# Tuning a nanobody against an acidic face of YuzN

The surface this nanobody covered on the HTH-type transcriptional regulator YuzN ran from an acidic stretch of helix, across a short loop, and onto neighbouring strands. It offered carboxylates for salt bridges, exposed backbone for hydrogen bonds and a methionine for nonpolar packing. Every structure and binding outcome here was computed rather than measured.

Target sequence: MNLEKDTIFKALADSTRRLILDELSERNELTLYELTVRLIMKHGLSISRQAISKHLTTLEDAGLVMSKRKGKYRVLIFNNEPLKNLLKGWVE

Starting nanobody: QVQLQESGGGLVQAGGSLRLSCTTSGFTDSIYGMSWFRQAPGEEREFVGRIRTSDDSTRYADSVKGRFTISRDNAKNTFYLQMNSLKTEDTAVYYCAAQLFSSGRYYWGQGTQVTVSS

Computed backbone of the complex, before any changes:
């Protein structure tokens, strides 16, 4: 098991980060604004913009979230490929 | 064939500077980010810094913040780690690691030795 697997497990070991992945898996992409609104309004989280950014950095480093620029907006994309690879051999 | 080639390592006195290069070739999937890691003997691999290719934003470990700078030259397919005000504790093998966009996987270079003497 390489360091990338440990990074993925650490990224998943937080309920807010799992909720972020749930929201991103429902859509092809969300803007950072749309994600923030969903976390606060739909899920009732009491969370700062800075805390969301730190969670996204952790997910990004694990390869689970990709970020690109679309005009003035940061667009977030769920990438499930690392999860598929992580579970090979355990889940078949 | 996909290749990452580090260069620029060597011996330098404390307080000195080095610039490491990471040249990329053969990538068909887009590089999402380039990270630098280092590892001293008997220690865990440590994150040094990262540049995201979409906007050139950078992030650094606290231990190197203010001393190290990551940049790139797209015309040369090369990423750089500028290391200033080097300390003996910066002695390590330095690796570049490319994170690919579609797979999220890291492709690693072979490493280059940096030795900082007092």
């Amino acid at each position: 098991m390489n360091l990338e697997k440990d990074t993925i497990f650490k990224a998943l070991a937080d309920s807010t980060r799992r909720l972020i992945l749930d929201e991103l898996s429902e859509r092809n992409e969300l803007t950072l604004y749309e994600l923030t609104v969903r976390l606060i309004m739909k899920h009732g989280l009491s969370i700062s913009r800075q805390a969301i950014s730190k969670h996204l950095t952790t997910l990004e480093d694990a390869g689970l979230v990709m970020s690109k620029r679309k005009g003035k907006y940061r667009v977030l994309i769920f990438n499930n490929e690392p999860l598929k690879n992580l579970l090979k051999g355990w889940v078949e | 064939q996909v290749q990452l080639q580090e260069s620029g390592g060597g011996l330098v006195q404390a307080g000195g500077s080095l610039r490491l290069s990471c040249t990329t070739s053969g990538f068909t999937d887009s590089i999402y980010g380039m990270s630098w890691f280092r590892q001293a003997p008997g220690e865990e691999r440590e994150f040094v810094g990262r540049i995201r290719t979409s906007d050139d934003s950078t992030r650094y470990a606290d231990s190197v913040k203010g001393r190290f700078t990551i940049s790139r030259d797209n015309a040369k397919n090369t990423f750089y780690l500028q290391m200033n005000s080097l300390k003996t504790e910066d002695t390590a093998v330095y690796y570049c690691a490319a994170q690919l966009f579609s797979s999220g996987r890291y492709y690693w270079g072979q490493g280059t030795q940096v030795t900082v003497s007092s």

Residues are numbered sequentially along each chain, not by an antibody scheme. Each round made its replacements on the running best, initially the starting nanobody.

## Round 1: Y32→L and S102→H

Binder Y32, in CDR1, hydrogen-bonded to target E60 and the S67 backbone while resting against both residues and M66. In CDR3, S102 made a backbone hydrogen bond to target N79.

With Y32→L and S102→H, predicted affinity fell sharply. No reliable binding pose emerged, and the pair was dropped. Leucine lacks tyrosine's ring and hydroxyl, a plausible cause, though the histidine could also have contributed.

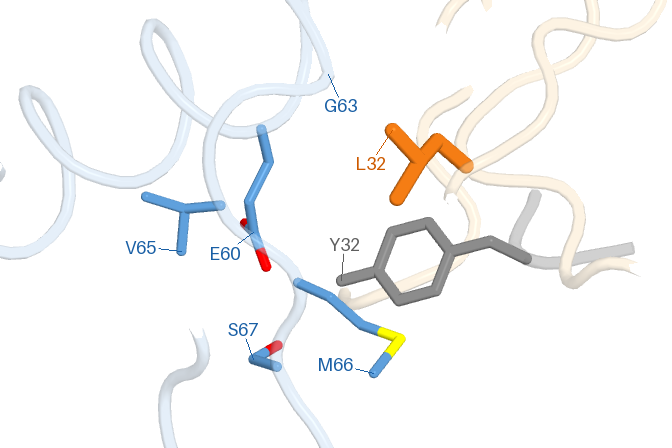
Y32→L beside target E60, M66 and S67, with the old side chain gray, the new one orange and target residues blue. Throughout, dashed lines are the polar contacts of just the one model drawn; only those that persist from model to model count as bonds in the text.

## Round 2: S54→R, R59→G and S103→G

In CDR2, S54 grazed target S67 and K68, while binder R59 lay against target T57 and formed a salt bridge with D61. CDR3's S103 brushed target N79, E81 and P82.

Carrying all three, the binder was expected to attach far less firmly, and they were discarded. Its placement became uncertain. Losing the salt bridge may have hurt, as may putting an arginine near target K68.

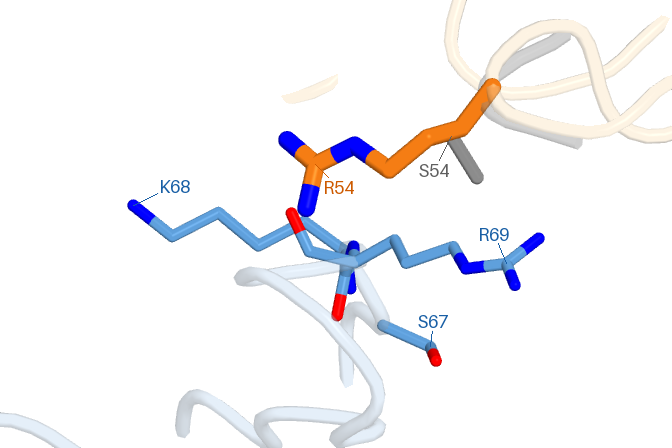
S54→R overlaid on the earlier pose, near target S67, K68 and R69.

## Round 3: Y106→N

Y106, in CDR3, hydrogen-bonded to the backbone of target D61. Asparagine is also polar, but much shorter.

Honestly, the Y106→N mutant looked like a step backward in predicted binding, so tyrosine stayed. N106 made a backbone hydrogen bond to target E4 instead. Binder Y32 stopped packing against target S67, and binder S102 lost its bond to target N79, suggesting that the tyrosine had helped seat the surrounding loops.

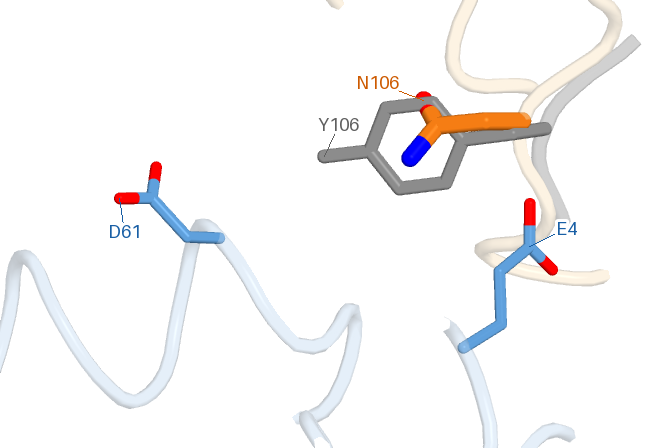
Y106→N with target E4 and D61.

## Round 4: R52→S, Q99→I and S102→D

CDR2's R52 formed a salt bridge with target E60 but also sat near the positive target R74. In CDR3, Q99 hydrogen-bonded to the target E60 backbone, and S102 had its backbone bond to target N79.

When the binder took these replacements, its computed affinity dropped steeply, and none was kept. There was no dependable pose to inspect. Two polar anchors had gone while an acid arrived near an acidic surface, and any of these could have mattered.

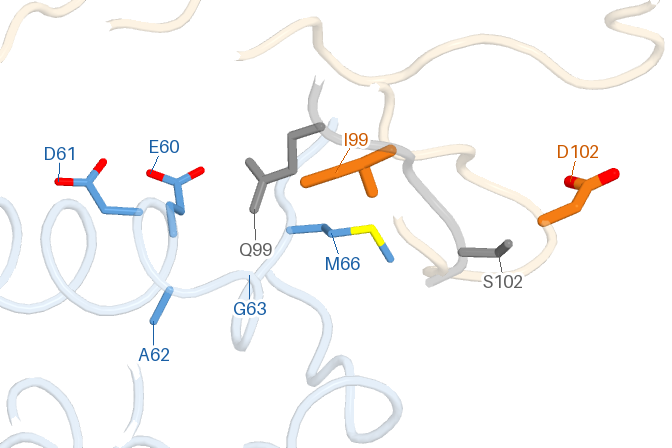
Q99→I and S102→D with target E60, D61, G63 and M66.

## Round 5: R59→E, S103→D and G104→D

Binder R59 paired with target D61 and leaned on T57. CDR3's S103 and G104 both skimmed target N79 and P82, with the serine also near E81 and the glycine near G63 and M66.

With three new acids, the binder was predicted to hold on much less firmly, leaving the running best unchanged. It found no convincing orientation. Repulsion from target D61 and E81 seemed a reasonable explanation.

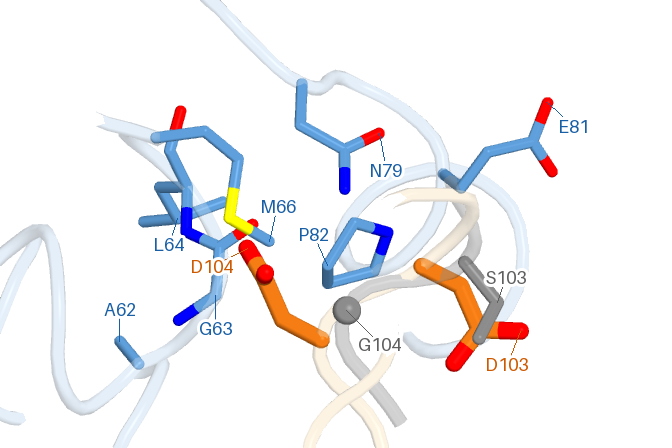
S103→D and G104→D superimposed on the earlier pose, near target G63, M66, N79, E81 and P82.

## Round 6: G104→Y

This put a large ring on CDR3's G104, which had only light contact with target G63, M66, N79 and P82.

The G104→Y mutant looked like a big step backward in modelled binding and was set aside. The complex no longer had a well-defined arrangement. There may have been no room for the ring, or the loop may have needed glycine's backbone freedom.

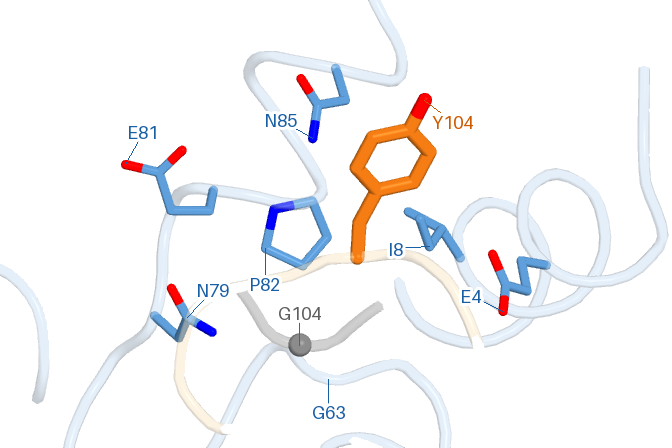
G104→Y placed on the earlier pose, among target G63, N79, E81 and P82.

## Round 7: Q99→R

Binder Q99 hydrogen-bonded to the backbone of target E60. Arginine offered more reach and a positive charge.

With Q99→R, predicted affinity held about steady, and the running best kept glutamine. R99 bonded to the backbones of target E60 and D61, and framework W108 met target L3. However, binder S102 and Y106 lost their bonds to target N79 and D61, so gains and losses apparently cancelled.

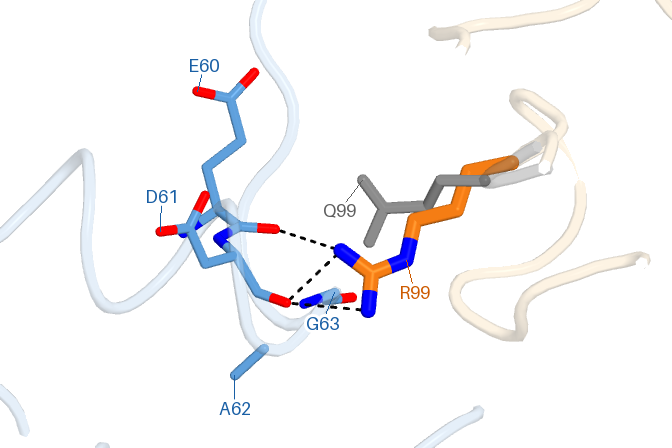
Q99→R with target E60, D61, A62 and G63.

## Round 8: R52→F, Q99→R and Y106→R

Binder R52 paired with target E60, close to target R74. Binder Q99 and Y106 bonded to the target backbone at E60 and D61, respectively.

Carrying this trio, the binder was expected to attach less firmly, and it was not taken forward. No trustworthy pose was available. Since Q99→R alone had been roughly neutral, suspicion fell on the other two replacements or on the combination.

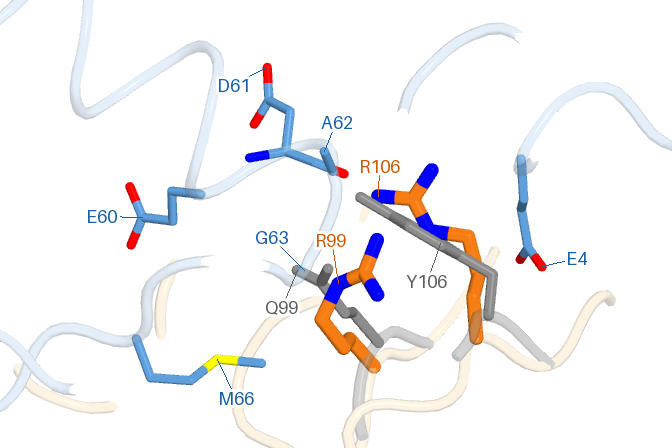
Q99→R and Y106→R overlaid on the earlier pose, with target E4, E60, D61 and M66.

## Round 9: S102→D and S103→Q

Of these adjacent CDR3 serines, S102 bonded through its backbone to target N79, while S103 only just reached target N79, E81 and P82.

Frankly, the double mutant looked like a major setback for predicted binding, so both serines stayed. Its position on the target was unresolved. The aspartate may have been repelled by target E81, or the larger side chains may have crowded the loop.

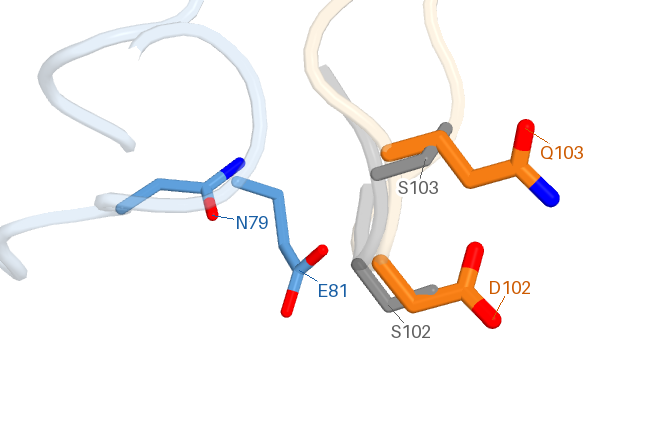
S102→D and S103→Q mapped onto the earlier pose, beside target N79 and E81.

## Round 10: R59→I

CDR2's R59 rested on target T57 and made a salt bridge with D61. Isoleucine offered nonpolar bulk without the charge.

Once the binder carried R59→I, its computed affinity fell a long way, and arginine was retained. No clear pose remained. This replacement isolated position 59 and suggested that the long, positive side chain reaching target D61 was an important anchor.

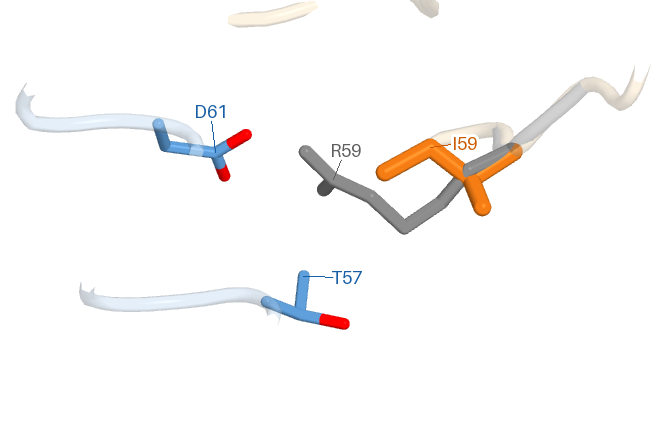
R59→I set on the earlier pose, with target T57 and D61.

## Round 11: Y32→P and Y106→N

Binder Y32 lay across target E60, M66 and S67, hydrogen-bonding to E60 and the S67 backbone. Binder Y106 bonded to the target D61 backbone.

With both tyrosines replaced, the binder was predicted to grip far less firmly, and the pair was rejected. It could not be placed with confidence. Y106→N had already been unfavorable alone, and proline probably added to that by removing the ring and constraining CDR1.

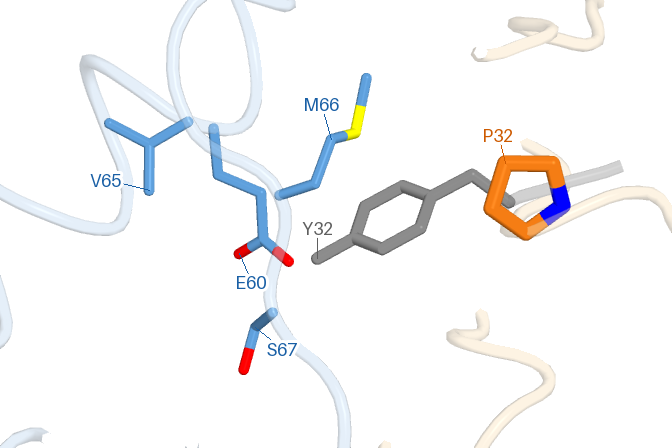
Y32→P superimposed on the earlier pose, near target E60, V65, M66 and S67.

## Round 12: R52→Q and S103→T

Binder R52 had mixed surroundings, with a salt bridge to target E60 and a like charge nearby in target R74. Binder S103 lightly touched target N79, E81 and P82.

Honestly, this mutant looked like an improvement in predicted binding, and it became the running best. Q52 had no lasting target contact, and T103 took over from S102 in making a backbone bond to target N79. Binder F101 gained packing against target K68, as did binder W108 against target L3. Relief of charge repulsion or a better-seated CDR3 could have been responsible, but the two replacements were not separated.

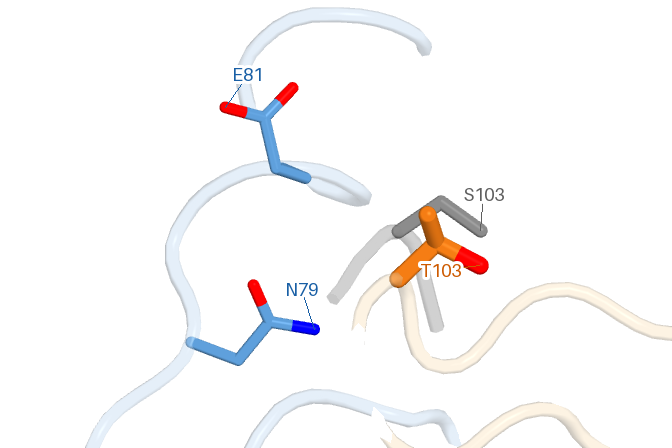
S103→T with target N79 and E81.

## Round 13: Q52→R, S54→D and Q99→L

In the running best, CDR2's Q52 and S54 made no consistent target contacts. Binder Q99 still bonded to the target E60 backbone.

With these three replacements, predicted affinity rose. The variant became the running best, keeping T103 and restoring the original R52.

The pose shifted. Binder R52 again paired with target E60 and now lay against target R74, which formed a salt bridge with the new D54. Binder L99 packed against target M66, and binder R50 gained packing and a salt bridge with target E60. In exchange, hydrogen bonds from binder Y32, T103 and Y106 to target S67, N79 and D61 disappeared, and framework E44 approached the like-charged target E4. The added charge pairing and nonpolar contact plausibly outweighed those costs together.

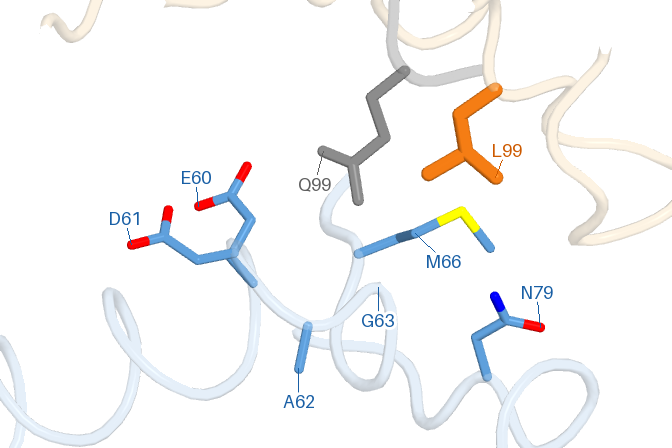
Q99→L with target E60, D61, M66 and N79.

## Round 14: R105→N

CDR3's R105 lay along target E81 and formed a salt bridge with it. Asparagine is shorter and neutral.

Carrying R105→N, the binder was expected to attach much less firmly, so arginine stayed. N105 hydrogen-bonded to target N85 instead. Over in CDR2, R50 lost its packing with target E60 and its bridge to D61, and binder R52 came away from target R74. The E81 pairing therefore seemed to steady the wider interface.

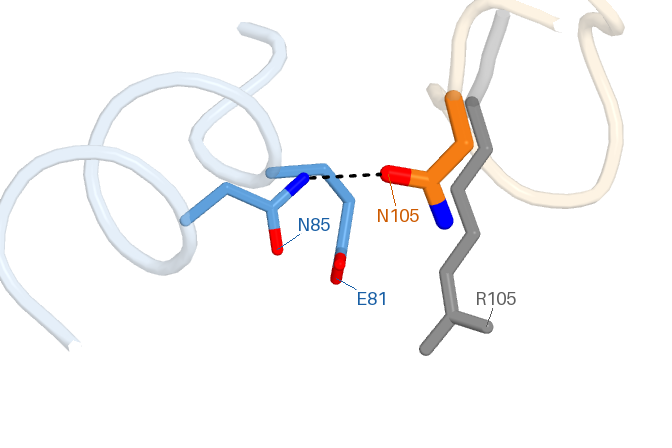
R105→N with target E81 and N85.

## Round 15: S57→Y

Binder S57, in CDR2, had no persistent contact with the target. Tyrosine kept a hydroxyl and added an aromatic ring.

The S57→Y mutant looked like a step forward in computed binding and became the running best. Y57 made no stable target contact either, and binder R52 lost its salt bridge to target E60. The contacts did not explain this gain.

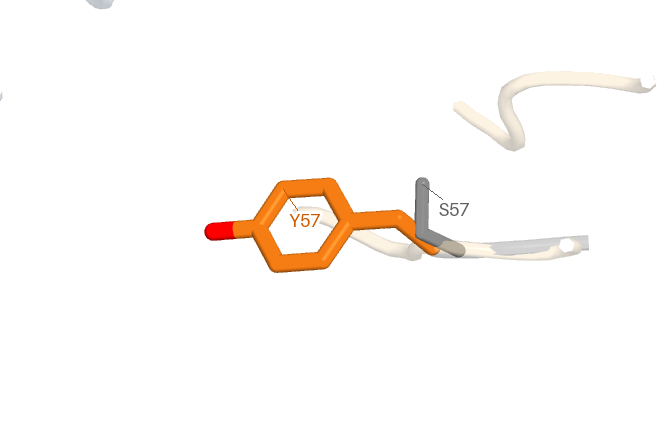
S57→Y, with no target residue near enough to be drawn.

## Round 16: L99→S

Binder L99 sat against target M66. Serine put a small polar group in its place.

With L99→S, modelled affinity fell heavily, and leucine was kept. S99 had no regular partner on the target. Binder F101 lost its packing with target M66, binder Y32 lost its packing with target E60, and framework R45 lost a salt bridge to target E4. Serine was probably too short either to cover the methionine as leucine had or to reach the backbone as glutamine and arginine had.

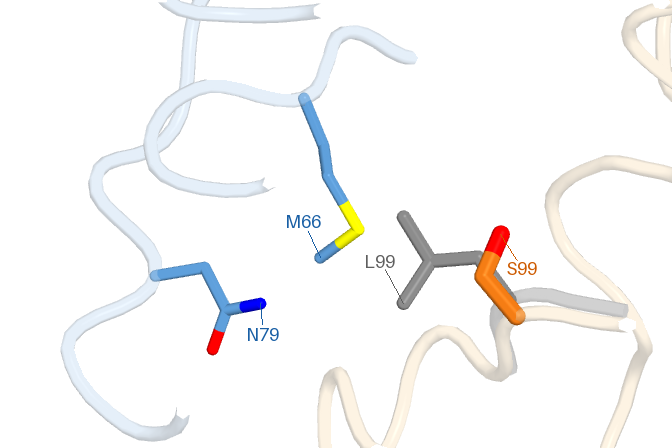
L99→S with target M66 and N79.

## Round 17: R52→E

Binder R52 now rested against target R74 despite their shared positive charge. Glutamate reversed the charge on the binder's side.

Carrying R52→E, the binder was predicted to attach far less firmly, and the replacement was dropped. No credible pose emerged. Pairing with R74 might have seemed attractive, but target E60 and binder D54 and D55 were also in the neighbourhood. Since neutral glutamine had been tolerated in an earlier design, excess negative charge was a likely problem.

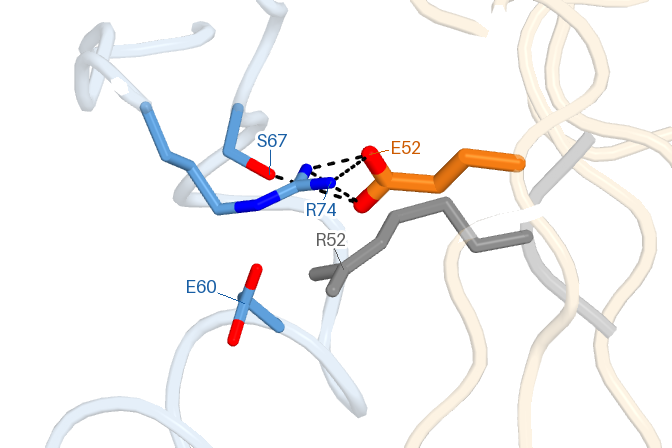
R52→E with target E60, S67 and R74.

## Round 18: R105→Y

Binder R105 still supplied both packing and a salt bridge to target E81. Tyrosine offered bulk and a hydrogen-bond donor without a charge.

Honestly, the R105→Y mutant looked like a large step backward in predicted affinity, and the running best stood. Y105 packed against target E81 and hydrogen-bonded to it. Yet framework F37 lost contact with target L3, and framework R45 lost its bond to the target N2 backbone and its bridge to E4. Together with R105→N, this suggested that a neutral hydrogen bond could not stand in for the charge pair.

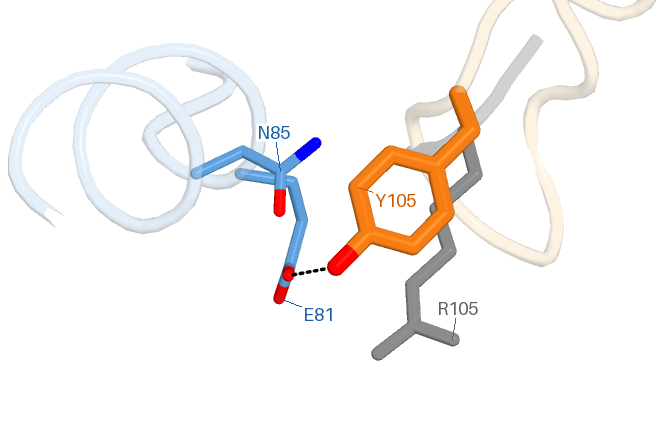
R105→Y with target E81 and N85.

## The overall best design

The best design came from round 15 and carried S54→D, S57→Y, Q99→L and S103→T. Its predicted binding was far better than the starting nanobody's, with a confidently modelled interface.

Final sequence: QVQLQESGGGLVQAGGSLRLSCTTSGFTDSIYGMSWFRQAPGEEREFVGRIRTDDDYTRYADSVKGRFTISRDNAKNTFYLQMNSLKTEDTAVYYCAALLFSTGRYYWGQGTQVTVSS

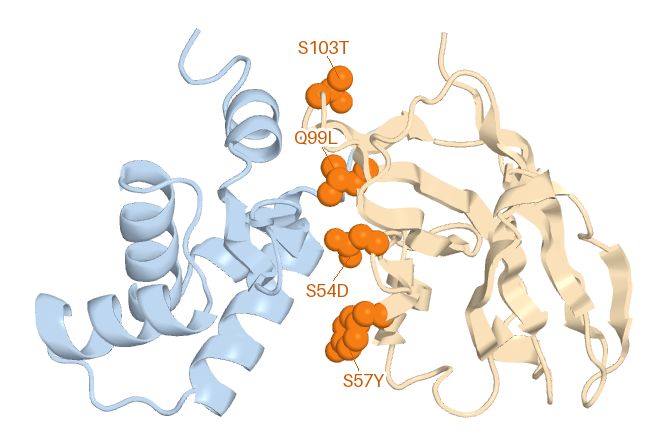
The whole final complex, with the target pale blue, the binder pale orange and side chains that differ from the start as orange spheres.

## What this target wants from a binder

The predictions favored charges matched to each local patch. Binder arginines at 50, 59 and 105 met target E60, D61 and E81, with single replacements supporting the need for R59 and R105. Binder D54 and D55 paired with target R74.

They also favored nonpolar cover over target M66, supplied by an aromatic Y32, an aliphatic L99 and an aromatic F101 that extended to target S67, K68 and I77. Glycine suited binder position 104, where the backbone bonded to target N79. Binder Y106 and framework F37, R45, Y95 and W108 held the target's N-terminal residues, although those framework positions were never varied.

The changes to avoid, by these predictions, were removing the positive charge at binder 59 or 105, putting an acid at 52, adding bulk at 104, and shrinking 99 or 106 to a small polar residue. Replacing Y32 or adding acids at 102 to 104 also looked unfavorable, though those were only tried alongside other replacements.